# Designing a minibinder for flagellar rod protein FlgC

Target, bacterial FlgC: MVDLMNSMYIASSGIQAQGERMKVIAQNIANVDSVAQSPGGKPYQRKVISFQNVLNKELEADTVQVKKVDTDESPYEKKYEPHHPAADQNGYVLYPNVNVMVEMTDMKEAQRSYEANIKVVDMSKQMMLKTLDILR

Starting binder, 78 residues: SPDLEKMSLEELFILLFASMKALIAVVKAEAANAGDPADSPDAIRRRARKRYLRRRIVSLIDEIERQIYEEGRRQLNQ

Backbone model:
């Protein structure tokens, strides 16, 4: 019984964690072309999310929590667009360090993990209801 | 009776855990006192408490699921 309740609580934290991951990925995708407004400005910088385990002592459950949303320090992409308002003196525009294909793959993985946690919640619920029937 | 919709998910799980432990204790007490008349005051109280705890546990499971599903839906809509 304790194991079912712990699994359900842990899975609920996993749902929240993957939801936050999907939100960060969606922000990266939405900003793939977000260049600076003028020369010398910085474009959108890719965001990276990290997670940590946090013990809930009352429930004896290691939950998954967001640790930090950081920026990706990889180099920006340069494109030759000399007529662009953000072009530098050499005609180059800095673009975000976001690869849409990588972000879309990460989105699919986050969605699959999210759905797996939903299934654990549902299974834990069904097993708890069965136990209630036994404890009549 | 607590308003379950106002409780946090953590609080709901803590109450669920406590309620399940209490139900197990009542079931054990019924087994240990199986010789008591069904209409004795103690037997009546145990059955009433068991019924109450079962209703609470079902309500807690339903509200926990509702909160988990609702939070997930909101995250996907952003």
């Amino acid at each position: 019984m304790v194991d079912l309740m712990n699994s359900m609580y842990i899975a609920s934290s996993g749902i929240q964690a993957q939801g936050e991951r999907m939100k960060v990925i969606a922000q990266n995708i939405a900003n793939v072309d977000s260049v600076a407004q003028s020369p010398g400005g910085k474009p959108y910088q890719r965001k990276v999310i990290s997670f940590q385990n946090v013990l809930n002592k009352e429930l004896e459950a290691d939950t998954v929590q967001v640790k930090k949303v950081d920026t990706d320090e990889s180099p920006y992409e340069k494109k030759y667009e000399p007529h662009h308002p953000a072009a530098d003196q050499n005609g180059y525009v800095l673009y975000p360090n976001v690869n849409v294909m990588v972000e879309m793959t990460d989105m699919k993985e986050a969605q699959r993990s999210y759905e797996a946690n939903i299934k654990v919640v549902d299974m834990s619920k069904q097993m708890m209801l069965k136990t209630l029937d036994i404890l009549r | 009776s607590p308003d379950l919709e106002k409780m946090s998910l953590e609080e709901l799980f803590i109450l669920l855990f406590a309620s399940m432990k209490a139900l197990i204790a009542v079931v054990k007490a019924e087994a240990a006192n199986a010789g008591d008349p069904a209409d004795s005051p103690d037997a009546i109280r145990r059955r009433a408490r068991k019924r109450y705890l079962r209703r609470r546990i079902v309500s807690l499971i339903d509200e926990i699921e509702r909160q988990i599903y609702e939070e997930g839906r909101r995250q996907l809509n952003q």

The site is largely helical. The binder's first helix faces target M5, M8, Y9 and loop residue L59. Its second runs from target R136, past L132, M128 and K125, to G19 and M22.

All structures and outcomes here are computed, and none is confirmed by experiment. Substitutions are always in the binder, and each mutant is compared with the parent sequence, the best design so far.

## Mutant 1

Gain, loss or no change from F13W, I61Q and Q75R?

Result: A large predicted loss.

In the parent, first-helix F13 packs against target M8, Y9 and L59. On the second helix, I61 meets target K125 and M128, and Q75 hydrogen-bonds to target Q16 and E20. The mutant has no reliable pose, so added bulk and lost hydrophobicity are only suspects.

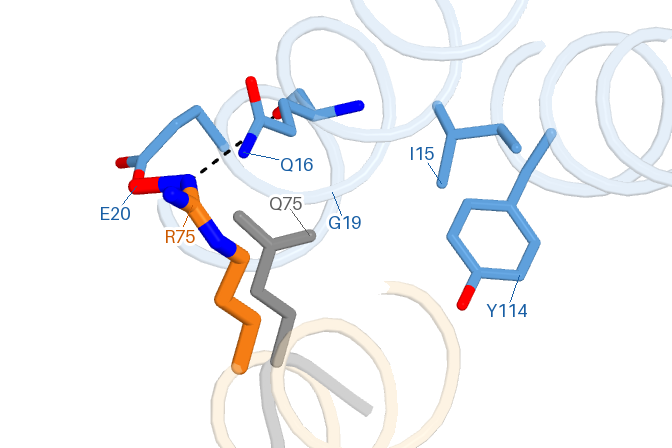
Q75R near target Q16, G19 and E20, with the old side chain gray, the new one orange and target residues blue. In every panel, a dashed line is a polar contact in that particular model; a bond that most other predictions lack is treated as absent in the text.

## Mutant 2

How should E10R with I57V rank against the parent sequence?

Result: Below it in predicted binding.

First-helix position 10 trades a hydrogen bond to target N56 for a salt bridge with target E58. Second-helix V57, though smaller, still touches target L132. Binder L16 loses target M128 and binder Q75 its bond to the target Q16 backbone, which may outweigh the new charge pair.

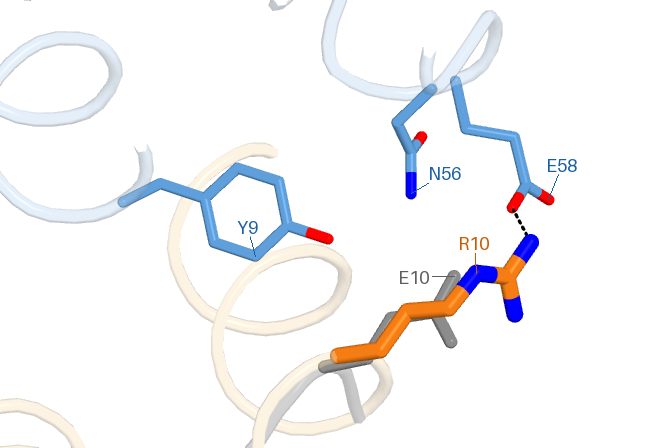
E10R beside target Y9, N56 and E58.

## Mutant 3

Could I61V and Q75W cost the binder some grip?

Result: Yes, the predicted grip loosens.

The shorter V61 keeps target K125 but no longer reaches M128. W75 lies against target G19, E20 and K23 without glutamine's hydrogen bonds, and binder Q78 loses its bond to K23. Either substitution could be responsible.

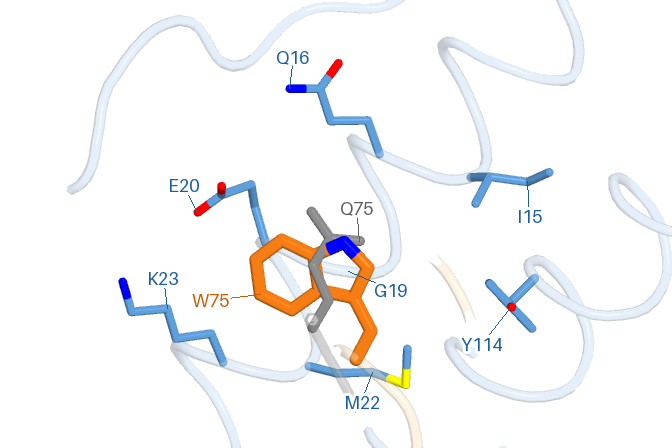
Q75W beside target G19, E20 and K23.

## Mutant 4

Do V58D and I61Q improve binding?

Result: No, predicted binding is far worse.

In the parent, V58 grazes target L132 and I61 rests on target M128. No dependable pose emerges, but polar groups plausibly suit this greasy stretch poorly, since burying them means stripping away water.

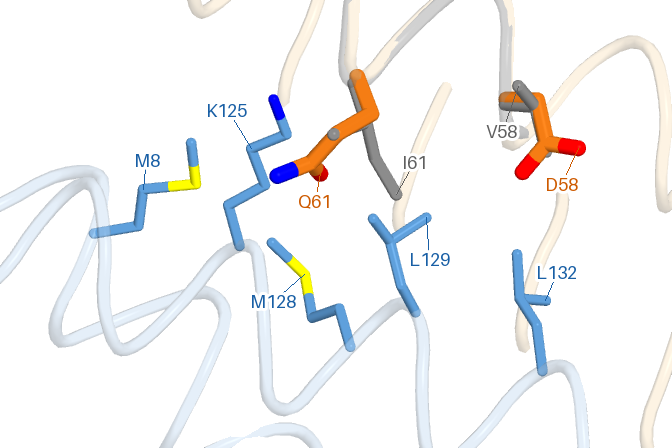
V58D and I61Q, overlaid on the parent's pose, near target K125, M128 and L132.

## Mutant 5

What would you anticipate from I14N with R54S?

Result: A steep predicted decline.

First-helix I14 packs against target E58 and L59, and second-helix R54 against target R136. Shorter polar replacements could weaken both patches, though the mutant cannot be placed reliably enough to tell.

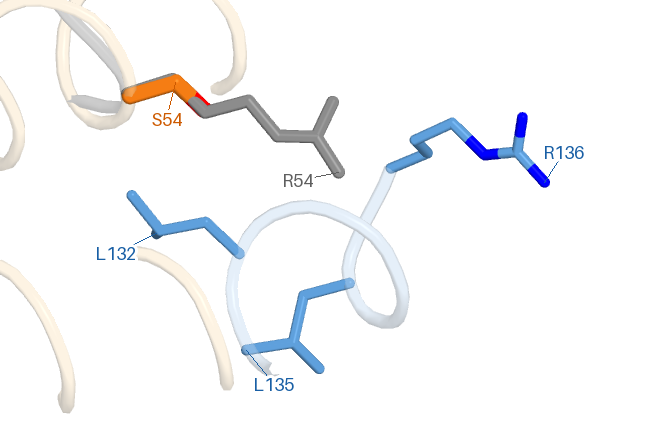
R54S, overlaid on the parent's pose, near target L132, L135 and R136.

## Mutant 6

Gain, loss or no change from I14K, R54E and R73V?

Result: A large predicted loss.

Positions 14 and 54 change again, along with R73, which only brushes target Y114. Glutamate might seem a natural partner for target R136, but it arrives with a charge placed beside hydrophobic target L59. The uncertain pose leaves the cause open.

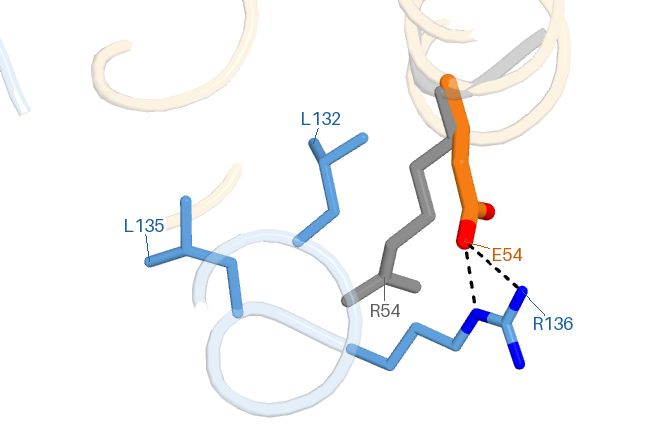
R54E near target L132, L135 and R136.

## Mutant 7

Where should E71D with R73T rank against the parent sequence?

Result: About level in predicted binding.

Both second-helix positions are peripheral. D71 gives up a faint contact with target Q16, while T73 skims target Y114 as arginine did. Binder Q75 loses its bond to the target Q16 backbone at little apparent cost. The parent stays.

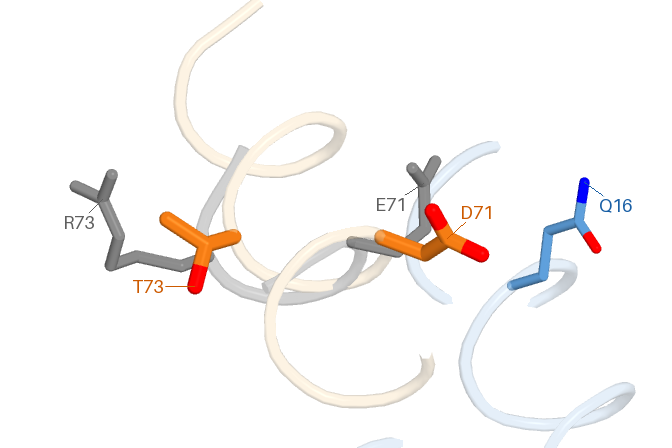
E71D and R73T, with target Q16.

## Mutant 8

Could F17H and Q75A weaken the binder's hold?

Result: No, the predicted hold tightens, and both substitutions carry forward.

First-helix F17 packed against target M5 and L59; the more polar histidine meets V2 and M5. A75 keeps target G19 while shedding glutamine's hydrogen bonds, and binder Q78 loses its bond to target K23. A methyl group may fit neatly against glycine, which has no side chain, but neither substitution can be credited alone.

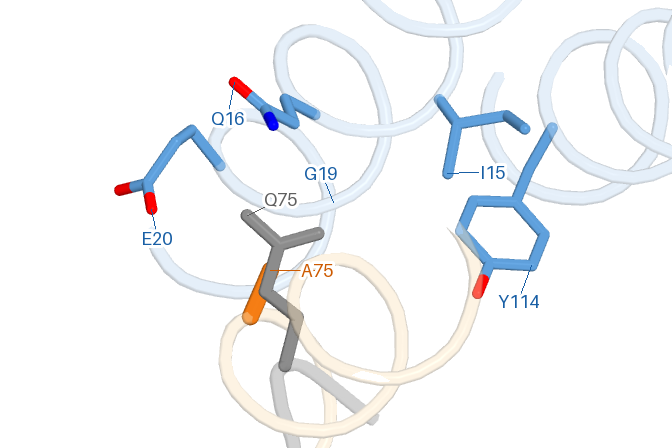
Q75A beside target Q16, G19 and E20.

## Mutant 9

Do R54K, E65K and I68V strengthen binding?

Result: No, predicted binding is much weaker.

Along the second helix, K54 bonds to the backbone of target L132 and L135 but loses arginine's packing on L132 and R136. K65 pairs with target D122, yet faces like-charged K125, glutamate's former partner, which binder D62 now takes. V68 abandons target M8, S12 and V121 for I15. Lost packing may outweigh the new polar contacts.

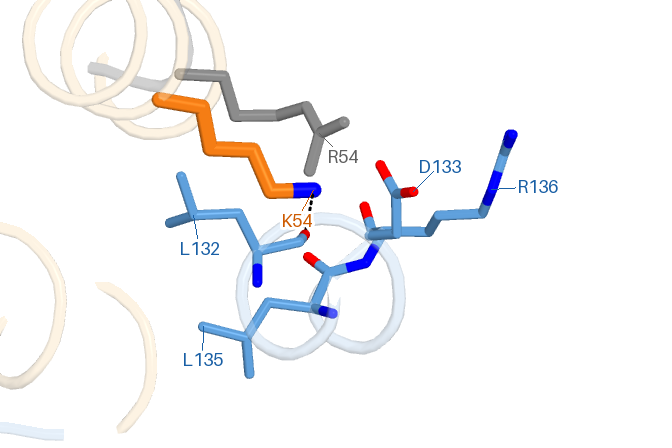
R54K near target L132, L135 and R136.

## Mutant 10

What outcome would you expect from I61A, Y69M and G72V?

Result: A predicted decline.

On the second helix, A61 loses target M128, and M69 only grazes target I118, where tyrosine packed against I118 and V121. V72 gains target Y114 and I118, but binder A75 and I61's distant neighbour L76 lose target G19 and M22. Perhaps the added valine props that end away.

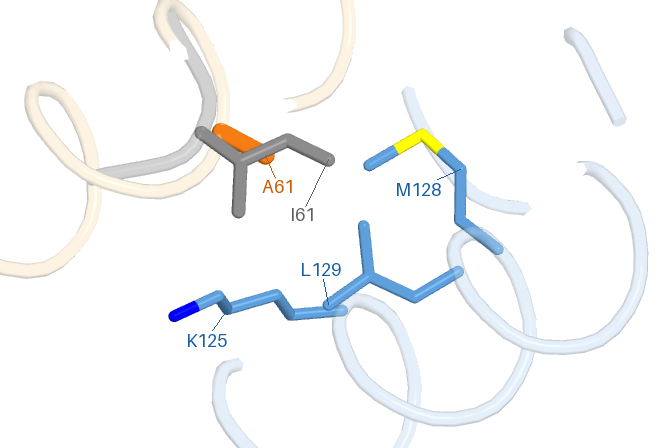
I61A near target K125, M128 and L129.

## Mutant 11

Gain, loss or no change from F13R, I24E and E65L?

Result: A large predicted loss.

Charges replace F13, nestled against target M8, Y9 and L59, and first-helix I24, at the edge of target L135. Leucine cannot keep E65's salt bridge to target K125. Each could hurt, and no trustworthy pose distinguishes them.

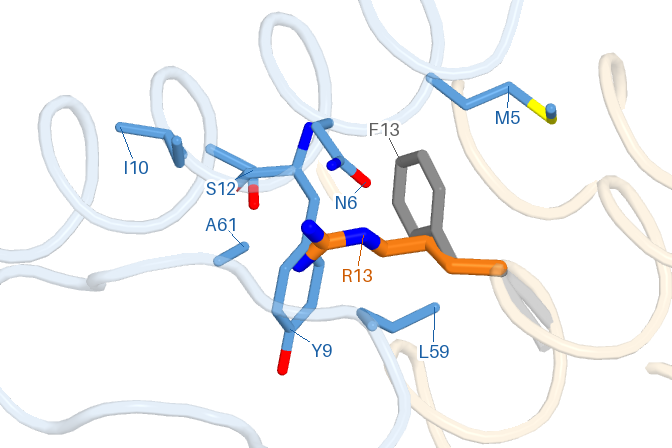
F13R, overlaid on the parent's pose, near target M5, Y9 and L59.

## Mutant 12

How should R54K with I68F rank against the parent sequence?

Result: Far below it in predicted binding.

K54 again loses target R136. F68 retains target S12 and V121 but loses M8, while binder I64 and Y69 lose target M8 and I118. The ring may disturb the local fit, although R54K, shared with mutant 9, is equally suspect.

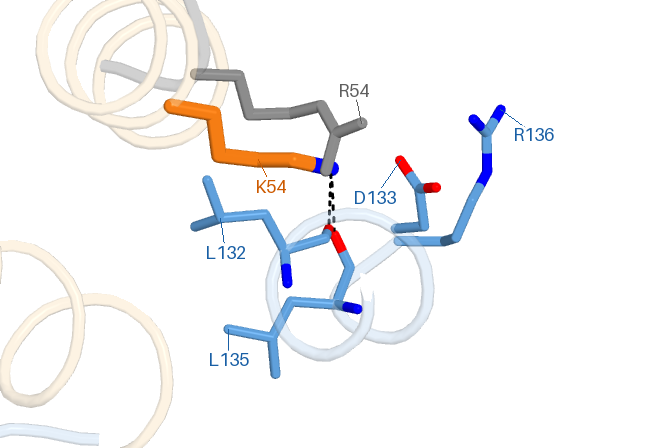
R54K beside target L132, D133 and R136.

## Mutant 13

Could H17Q and I68M cost the binder some grip?

Result: Yes, the predicted grip loosens greatly.

Q17 keeps target M5 but drops V2. M68 touches the same target residues as isoleucine, yet binder I64 and Y69 again lose target M8 and I118. Valine, phenylalanine and methionine at 68 all accompany large losses, suggesting that isoleucine's shape matters, though none is tested alone.

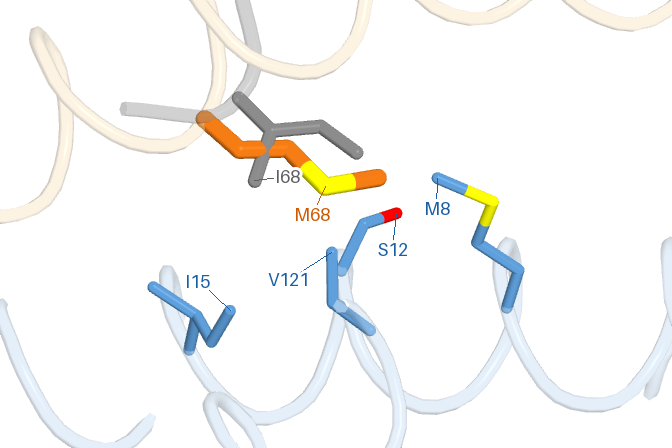
I68M among target M8, S12 and V121.

## Mutant 14

Do E10N, I57Q and A75H improve binding?

Result: No, the prediction is roughly neutral, and the parent stays.

N10 hydrogen-bonds to target Y9 as well as N56, Q57 still packs against target L132, and H75 adds target E20 to G19. Elsewhere, gains and losses seem to cancel: binder V58 gains target L129, for example, while binder V27 loses target L135.

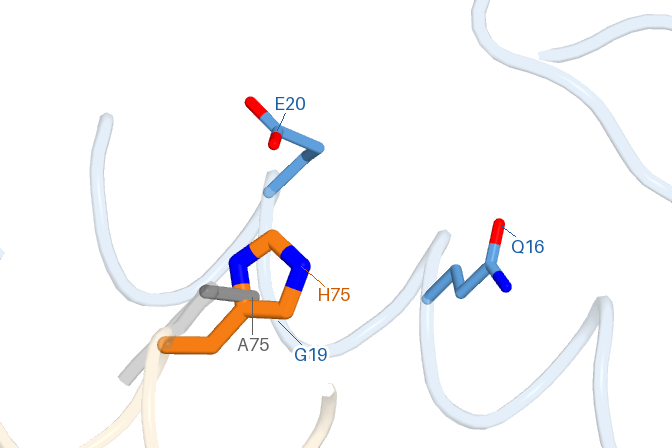
A75H beside target Q16, G19 and E20.

## Mutant 15

What would you anticipate from L9F with R54L?

Result: A steep predicted decline.

First-helix L9 only brushes target S12, and phenylalanine adds bulk there. Leucine's side chain cannot reproduce R54's hydrogen bond to the target L132 backbone. With no convincing pose the cause is uncertain, but every mutant lacking R54 has fared far worse.

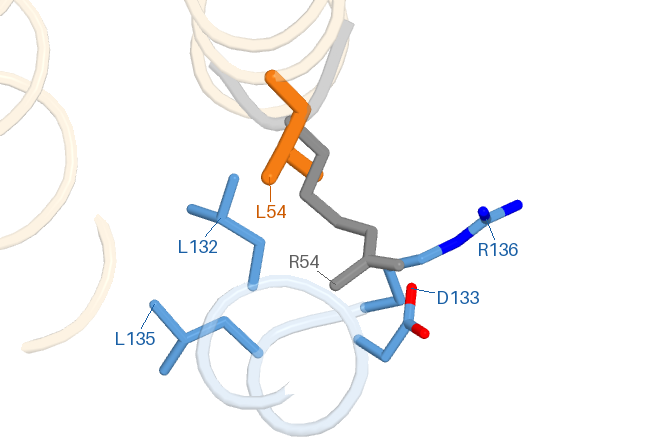
R54L near target L132, L135 and R136.

## Mutant 16

Gain, loss or no change from P2I, Y69K and L76I?

Result: A predicted gain, and all three carry forward.

K69 exchanges tyrosine's packing on target I118 and V121 for a salt bridge with target D122, plausibly offsetting that aspartate's repulsion of binder E65. I76 keeps leucine's contacts with target M22 and Y114, and loop position 2 has no lasting target contact before or after. Binder D62 also gains a salt bridge to target K125, and binder E71 a hydrogen bond to target Q16. The credit cannot be divided.

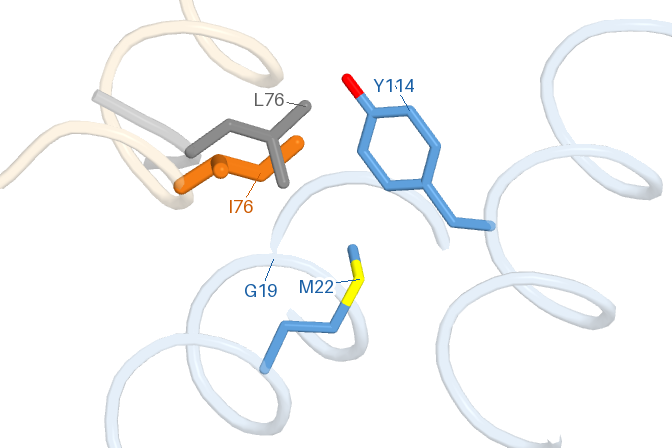
L76I near target G19, M22 and Y114.

## The resulting design

Mutant 16 is the best overall, carrying P2I, F17H, Y69K, Q75A and L76I, and is predicted to bind far better than the starting design.

Final sequence: SIDLEKMSLEELFILLHASMKALIAVVKAEAANAGDPADSPDAIRRRARKRYLRRRIVSLIDEIERQIKEEGRRAINQ

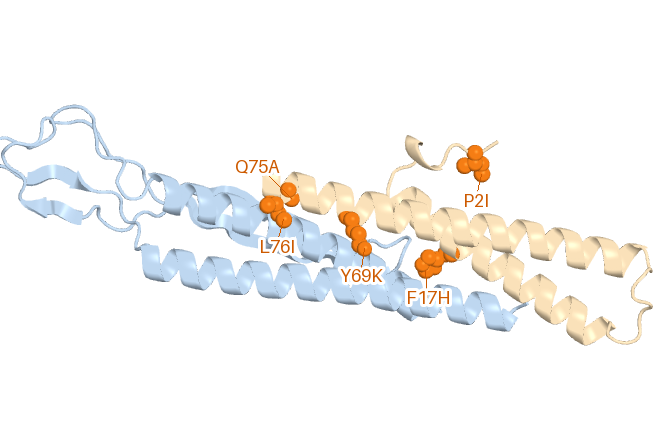
The final complex, with the target pale blue, the binder pale orange and side chains that differ from the start as orange spheres.

## What FlgC wants from a binder

Because substitutions come in groups, these preferences are inferences. The predictions favor a hydrophobic core: binder F13 and I14 against target L59, binder I61 reaching target M128, and binder I68 against target M8, S12 and V121.

Around it, they favor binder R54, bonding to the target L132 backbone and pairing with D133, acidic binder residues 62 and 65 facing target K125, and binder K69 facing target D122. The best design also sets histidine 17 against target V2 and M5, and small alanine 75 against target G19. Binder positions 10, 57, 71 and 73 appear more tolerant.

The predictions argue against polar or charged residues at binder positions 13, 14 and 61, shortening I61, and replacing R54 or I68, even with close chemical relatives.